# Fitting a nanobody to a TfoX domain

The binder covers a largely helical surface of a bacterial TfoX N-terminal domain-containing protein, where acidic and polar side chains surround an aromatic patch.

Target: MTDSSYTDFILEQLEGLGPVRCRAMFGGHGLYADDVFFGIIYNNVLYLKTDGKTVSQYVGQGMRPFQPRPGQTLKNYYEVPTEVLENADRLIEWARKAVAVDDSKK

Starting nanobody: QVQLVESGGGLVQAGGSLRLSCAASGFTDEIKMMAWFRRAPGKEREFVAAISLRREREFYTDSVKGRFTISRDHAKNTVSLQMNSLRPEDTAVYYCATRVRGSGPFYWGQGTRVTVSA

Numbering runs sequentially along each chain, not by an antibody scheme, and every change is in the binder. Initially, binder M33, F47, A50 and F59 gather around target F9. CDR2 faces target D8, E12 and E15, while CDR3 runs along target E86 to D89.

All structures and outcomes here are computed, not measured. Each variant is made from the working design, the best one so far, and compared with it.

## S to K at position 103

Can this change be regarded as beneficial for engaging the target? No, it is predicted to be detrimental. Binder S103 hydrogen-bonds to target D89. Lysine might seem to suit that acid, but the variant cannot be placed reliably, so contacts offer no explanation. Serine stays.

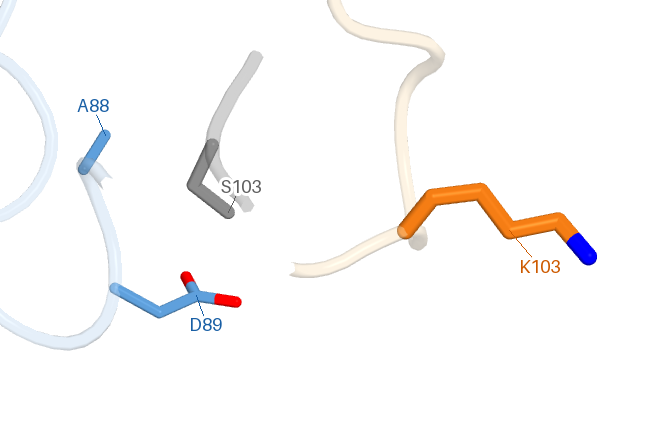
S to K at position 103, overlaid on the earlier pose near target A88 and D89, with the old side chain gray, the new orange and the target blue. Only one of the repeated predictions is pictured each time, with dashes for its possible hydrogen bonds; a bond that most other predictions lack is treated as absent in the text.

## R to K at position 101

Is this variant predicted to bind more strongly? Yes, it appears to, and it becomes the working design. Neither residue holds a steady contact with the target, leaving the gain unexplained.

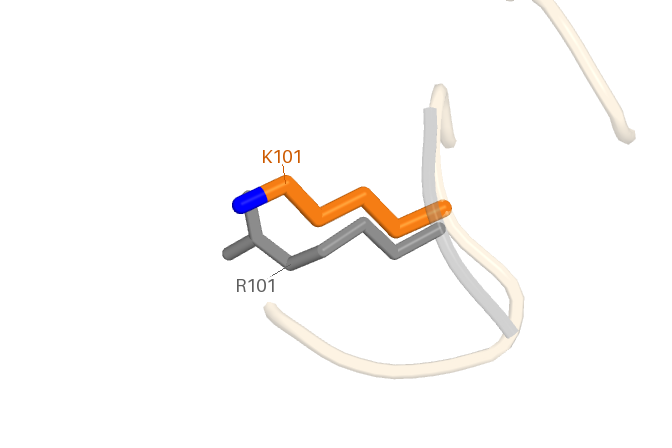
R to K at position 101, with no target residue near enough to draw.

## R to D at position 99, S to R at position 103

Is this pair positive, negative or null for predicted affinity? Strongly negative, most likely, and it is dropped. The original residues hydrogen-bond to target Q13 and D89, while the variant has no dependable placement. Aspartate may be repelled by the acidic surface, though either change could be responsible.

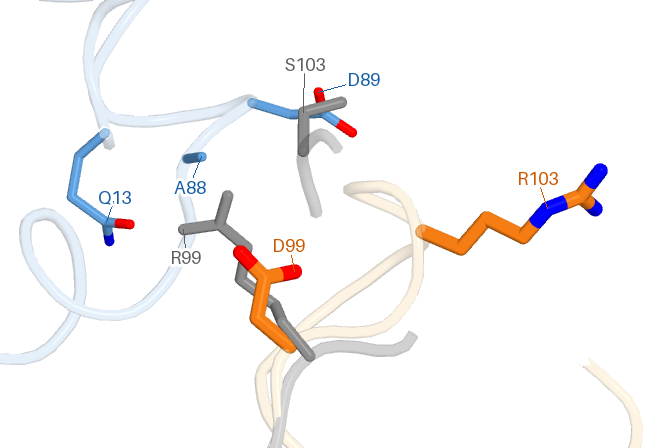
D99 and R103 overlaid on the earlier pose near target Q13, A88 and D89.

## S to R at position 52

Should someone ordering this variant expect better or worse binding? Neither; it is about the same, so the working design stands. Binder S52 only grazes target E12, whereas arginine forms a salt bridge with it, and binder K32 gains one with target E15. However, binder R55 loses its bridges to both acids, which may cancel the benefit.

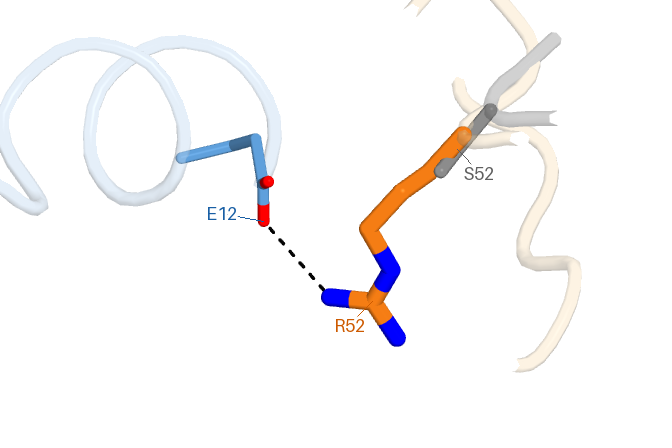
S to R at position 52 beside target E12.

## S to R at position 52, R to K at position 57

Can these changes together be considered beneficial? Yes, the predicted benefit is large, and both are kept. Binder R52 rests against target E12 and binder K57 against target D8, each turning a marginal contact into a salt bridge. Binder K32 takes over target E15 from binder R55, and binder S103 loses its bond to target D89.

Since R52 alone is neutral, K57 makes the difference in this setting, perhaps because its smaller charged group fits better beside the new arginine.

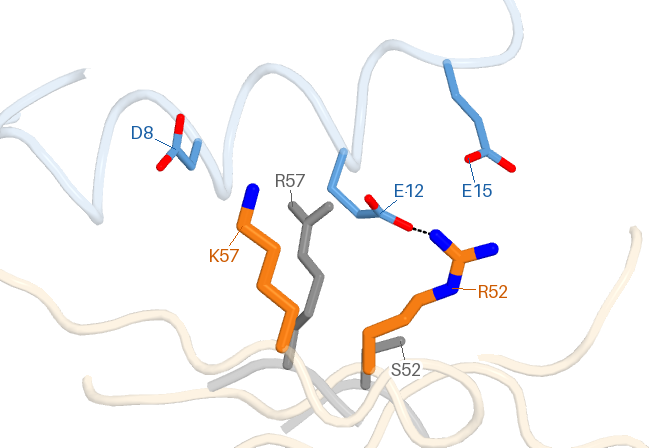
The new R52 and K57 with target D8, E12 and E15.

## M to L at position 33, L to V at position 53, S to K at position 103

Is this variant predicted to bind more strongly? Yes, much more strongly, and all three changes carry forward. Binder L33 keeps methionine's contact with target E12 but not F9. Position 53 still has no steady partner, and binder K103 merely brushes target D89.

These contacts do not explain the gain. K103, unfavorable earlier, may be tolerated now that serine's hydrogen bond is already gone.

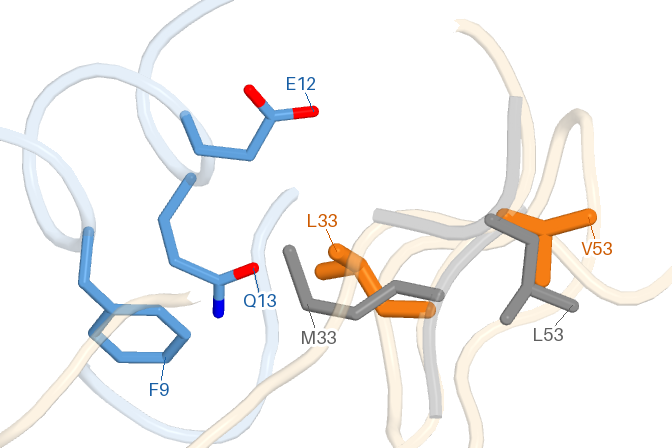
The new L33 and V53 with target F9, E12 and Q13.

## E to L at position 58, R to K at position 99, K to E at position 103

How does this set rate for predicted affinity? Very negative, most likely, so it is set aside. Binder R99 hydrogen-bonds to target Q13, while E58 and K103 skim target S5 and D89. The variant's placement is uncertain. Glutamate near target D89 could be repelled, but its effect is not isolated.

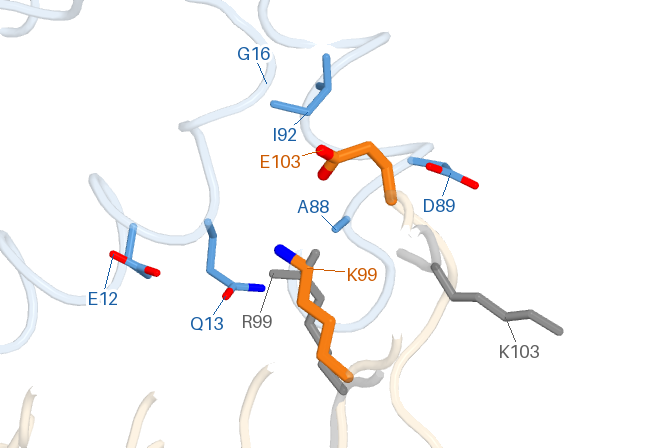
The new K99 and E103 with target E12, Q13, A88 and D89.

## K to E at position 32, F to Y at position 106

Would this variant bind better or worse? Far worse, by prediction, and neither change stays. Reversing the charge at position 32 removes the salt bridge to target E15. Binder Y106 hydrogen-bonds to target Q13 but gives up phenylalanine's packing against target F9 and Q13. Either loss could matter, despite a new bridge from binder R52 to target E15.

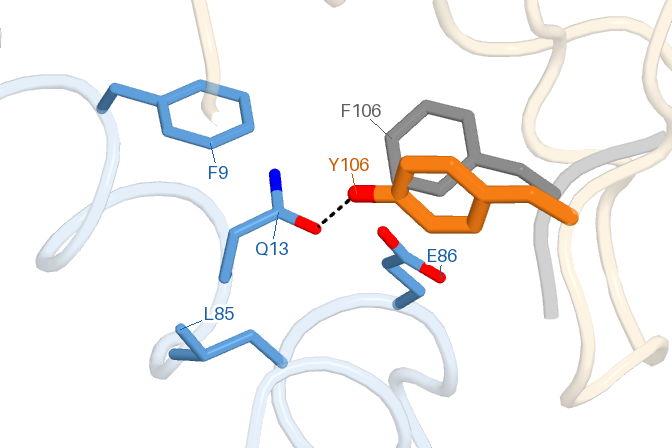
F to Y at position 106 among target F9, Q13, L85 and E86.

## E to T at position 58, R to K at position 99

Does this pair benefit engagement? No, it is modelled as detrimental and is dropped. Binder T58 still skims target S5, and K99 retains the hydrogen bond to target Q13. The cost may lie elsewhere: binder L33 and K57 lose packing, and binder F106 loses its backbone bond to target E86.

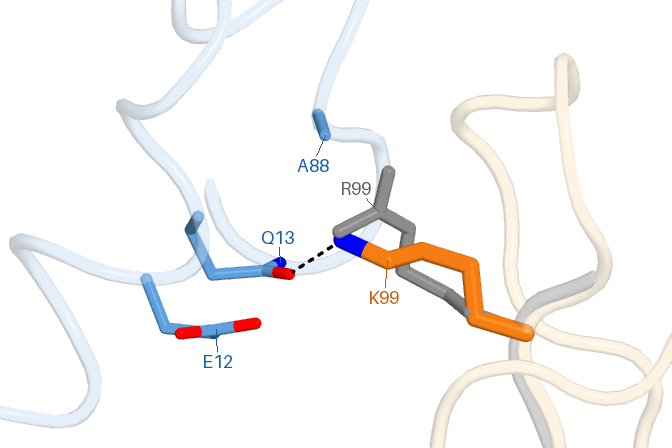
R to K at position 99 near target E12, Q13 and A88.

## A to E at position 50, E to D at position 58, F to E at position 106

Is stronger binding predicted here? No, it appears much weaker, and the working design stands. Binder A50 and F106 both lie against target F9, while position 58 is peripheral. No reliable complex emerges, plausibly because burying carboxylates against an aromatic ring is costly.

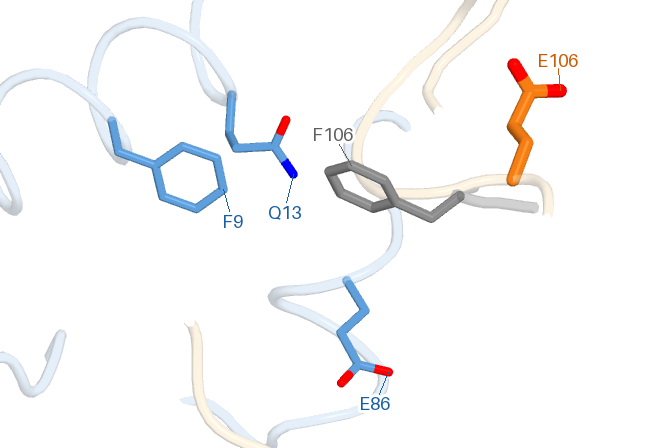
F to E at position 106, overlaid on the earlier pose near target F9, Q13 and E86.

## L to V at position 33, K to Y at position 103, G to F at position 104

Is the expected effect on affinity positive, negative or null? Sharply negative, most likely, and nothing is kept. Binder L33 touches target E12, K103 lies near target D89, and G104 bonds through its backbone to target A88 and D89. A bulky ring could obstruct that close approach, although the variant's arrangement is unresolved.

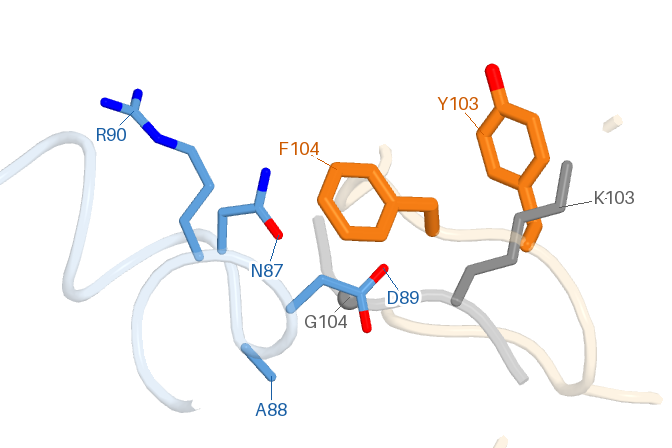
Y103 and F104 overlaid on the earlier pose along target N87 to R90.

## F to Y at position 59, P to T at position 105

If ordered, would this variant bind better or worse? Worse; predicted binding drops steeply, so it is discarded. Binder Y59 preserves the packing against target D8, F9 and E12, even adding a hydrogen bond to E12, and binder T105 still meets target N87. Losses elsewhere may outweigh this: binder D62 releases target N44, and binder F106 loses target F9 and its backbone bond to target E86.

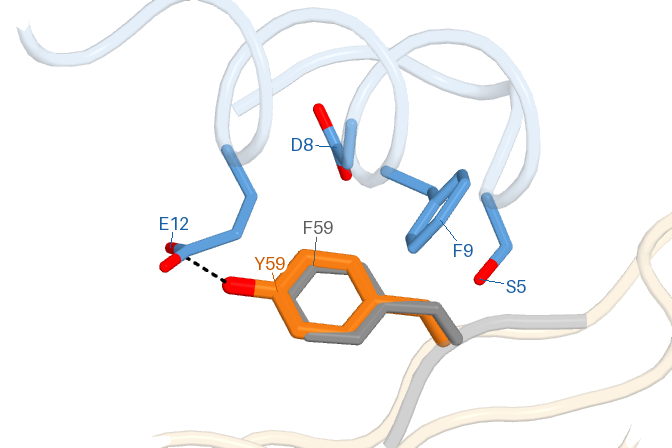
F to Y at position 59 with target S5, D8, F9 and E12.

## F to N at position 59, R to Q at position 99, F to Y at position 106

Can this trio be counted as beneficial? No, it is predicted to be highly detrimental and is not adopted. It alters both of these phenylalanines that contact target F9, plus the arginine bonded to target Q13. Lost nonpolar packing is a plausible cause, but there is no trustworthy structure to check.

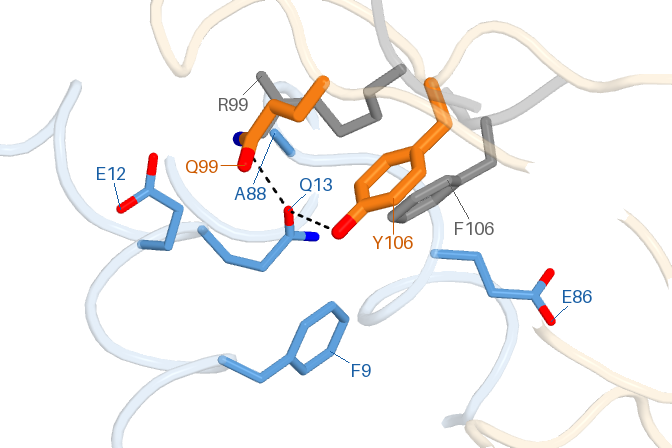
The new Q99 and Y106 with target F9, Q13 and E86.

## K to N at position 32, F to L at position 59

Is this variant expected to bind more tightly? No, it appears far weaker, and both changes are dropped. Asparagine lacks the charge that pairs with target E15, and leucine lacks the flat ring that spans target D8, F9 and E12. Either could explain why no convincing complex is found.

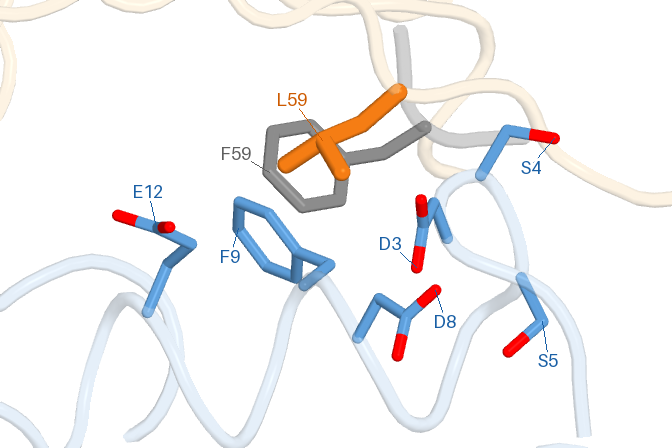
F to L at position 59 near target D8, F9 and E12.

## L to T at position 33, G to F at position 104, P to S at position 105

How should this combination be rated for computed affinity? Heavily negative, most likely, so the working design remains. Binder L33 contacts target E12, while G104 and P105 follow target N87 to D89. The variant cannot be positioned with confidence. Replacing glycine is again a suspect, though never tested alone.

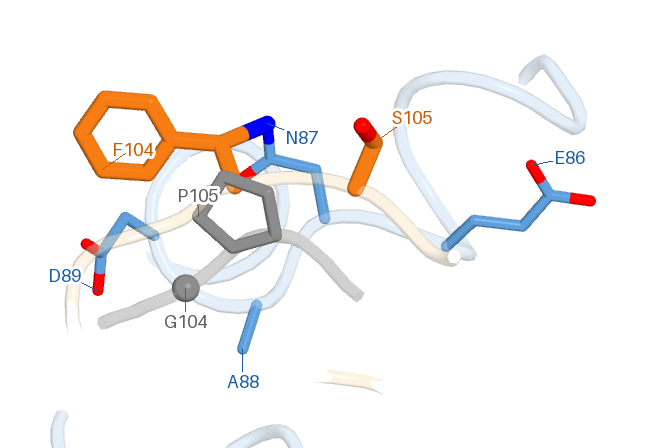
F104 and S105 overlaid on the earlier pose along target E86 to D89.

## E to F at position 58, P to M at position 105

Would ordering this variant bring better or worse binding? Neither; the prediction is about the same, and it is not carried forward. Binder F58 only grazes target S5, as glutamate does. M105 trades proline's packing against target N87 for light contact with E86 and N87. Binder K57 loses packing and binder F106 its backbone bond, so those losses alone seem insufficient to explain earlier declines.

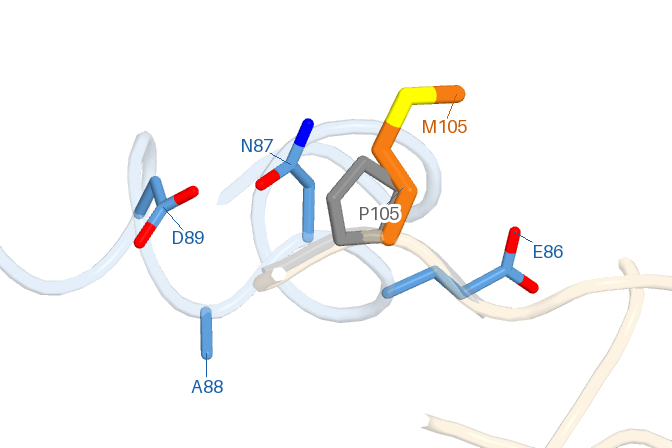
P to M at position 105 beside target E86 to D89.

## What this target wants from a binder

The best design carries L33, R52, V53, K57, K101 and K103, and is predicted to bind far better than the starting nanobody.

Final sequence: QVQLVESGGGLVQAGGSLRLSCAASGFTDEIKLMAWFRRAPGKEREFVAAIRVRREKEFYTDSVKGRFTISRDHAKNTVSLQMNSLRPEDTAVYYCATRVKGKGPFYWGQGTRVTVSA

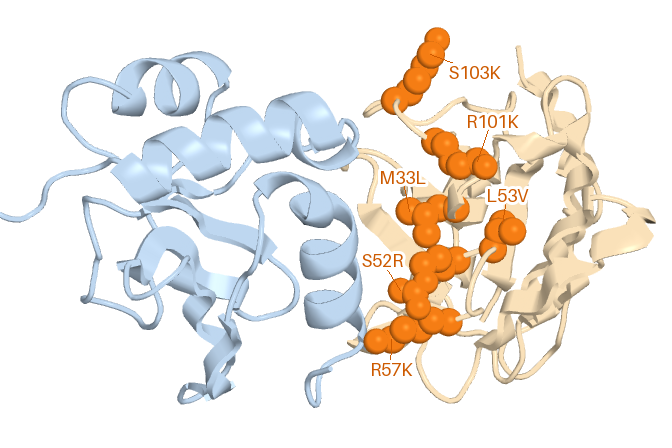
The final complex, with the target pale blue, the binder pale orange and changed side chains as orange spheres.

The predictions favor a nonpolar core of binder F47, A50, F59 and F106 around target F9. Positive side chains surround it: binder K32, R45, R52 and K57 pair with target E15, E86, E12 and D8, respectively. In CDR3, they favor arginine at 99 for target Q13 and glycine at 104 for backbone bonds to target A88 and D89. Positions 58 and 105 appear more permissive.

They disfavor variants that add acids facing this surface, make the core more polar or put bulk at position 104, although each of those lessons comes from changes made in combination.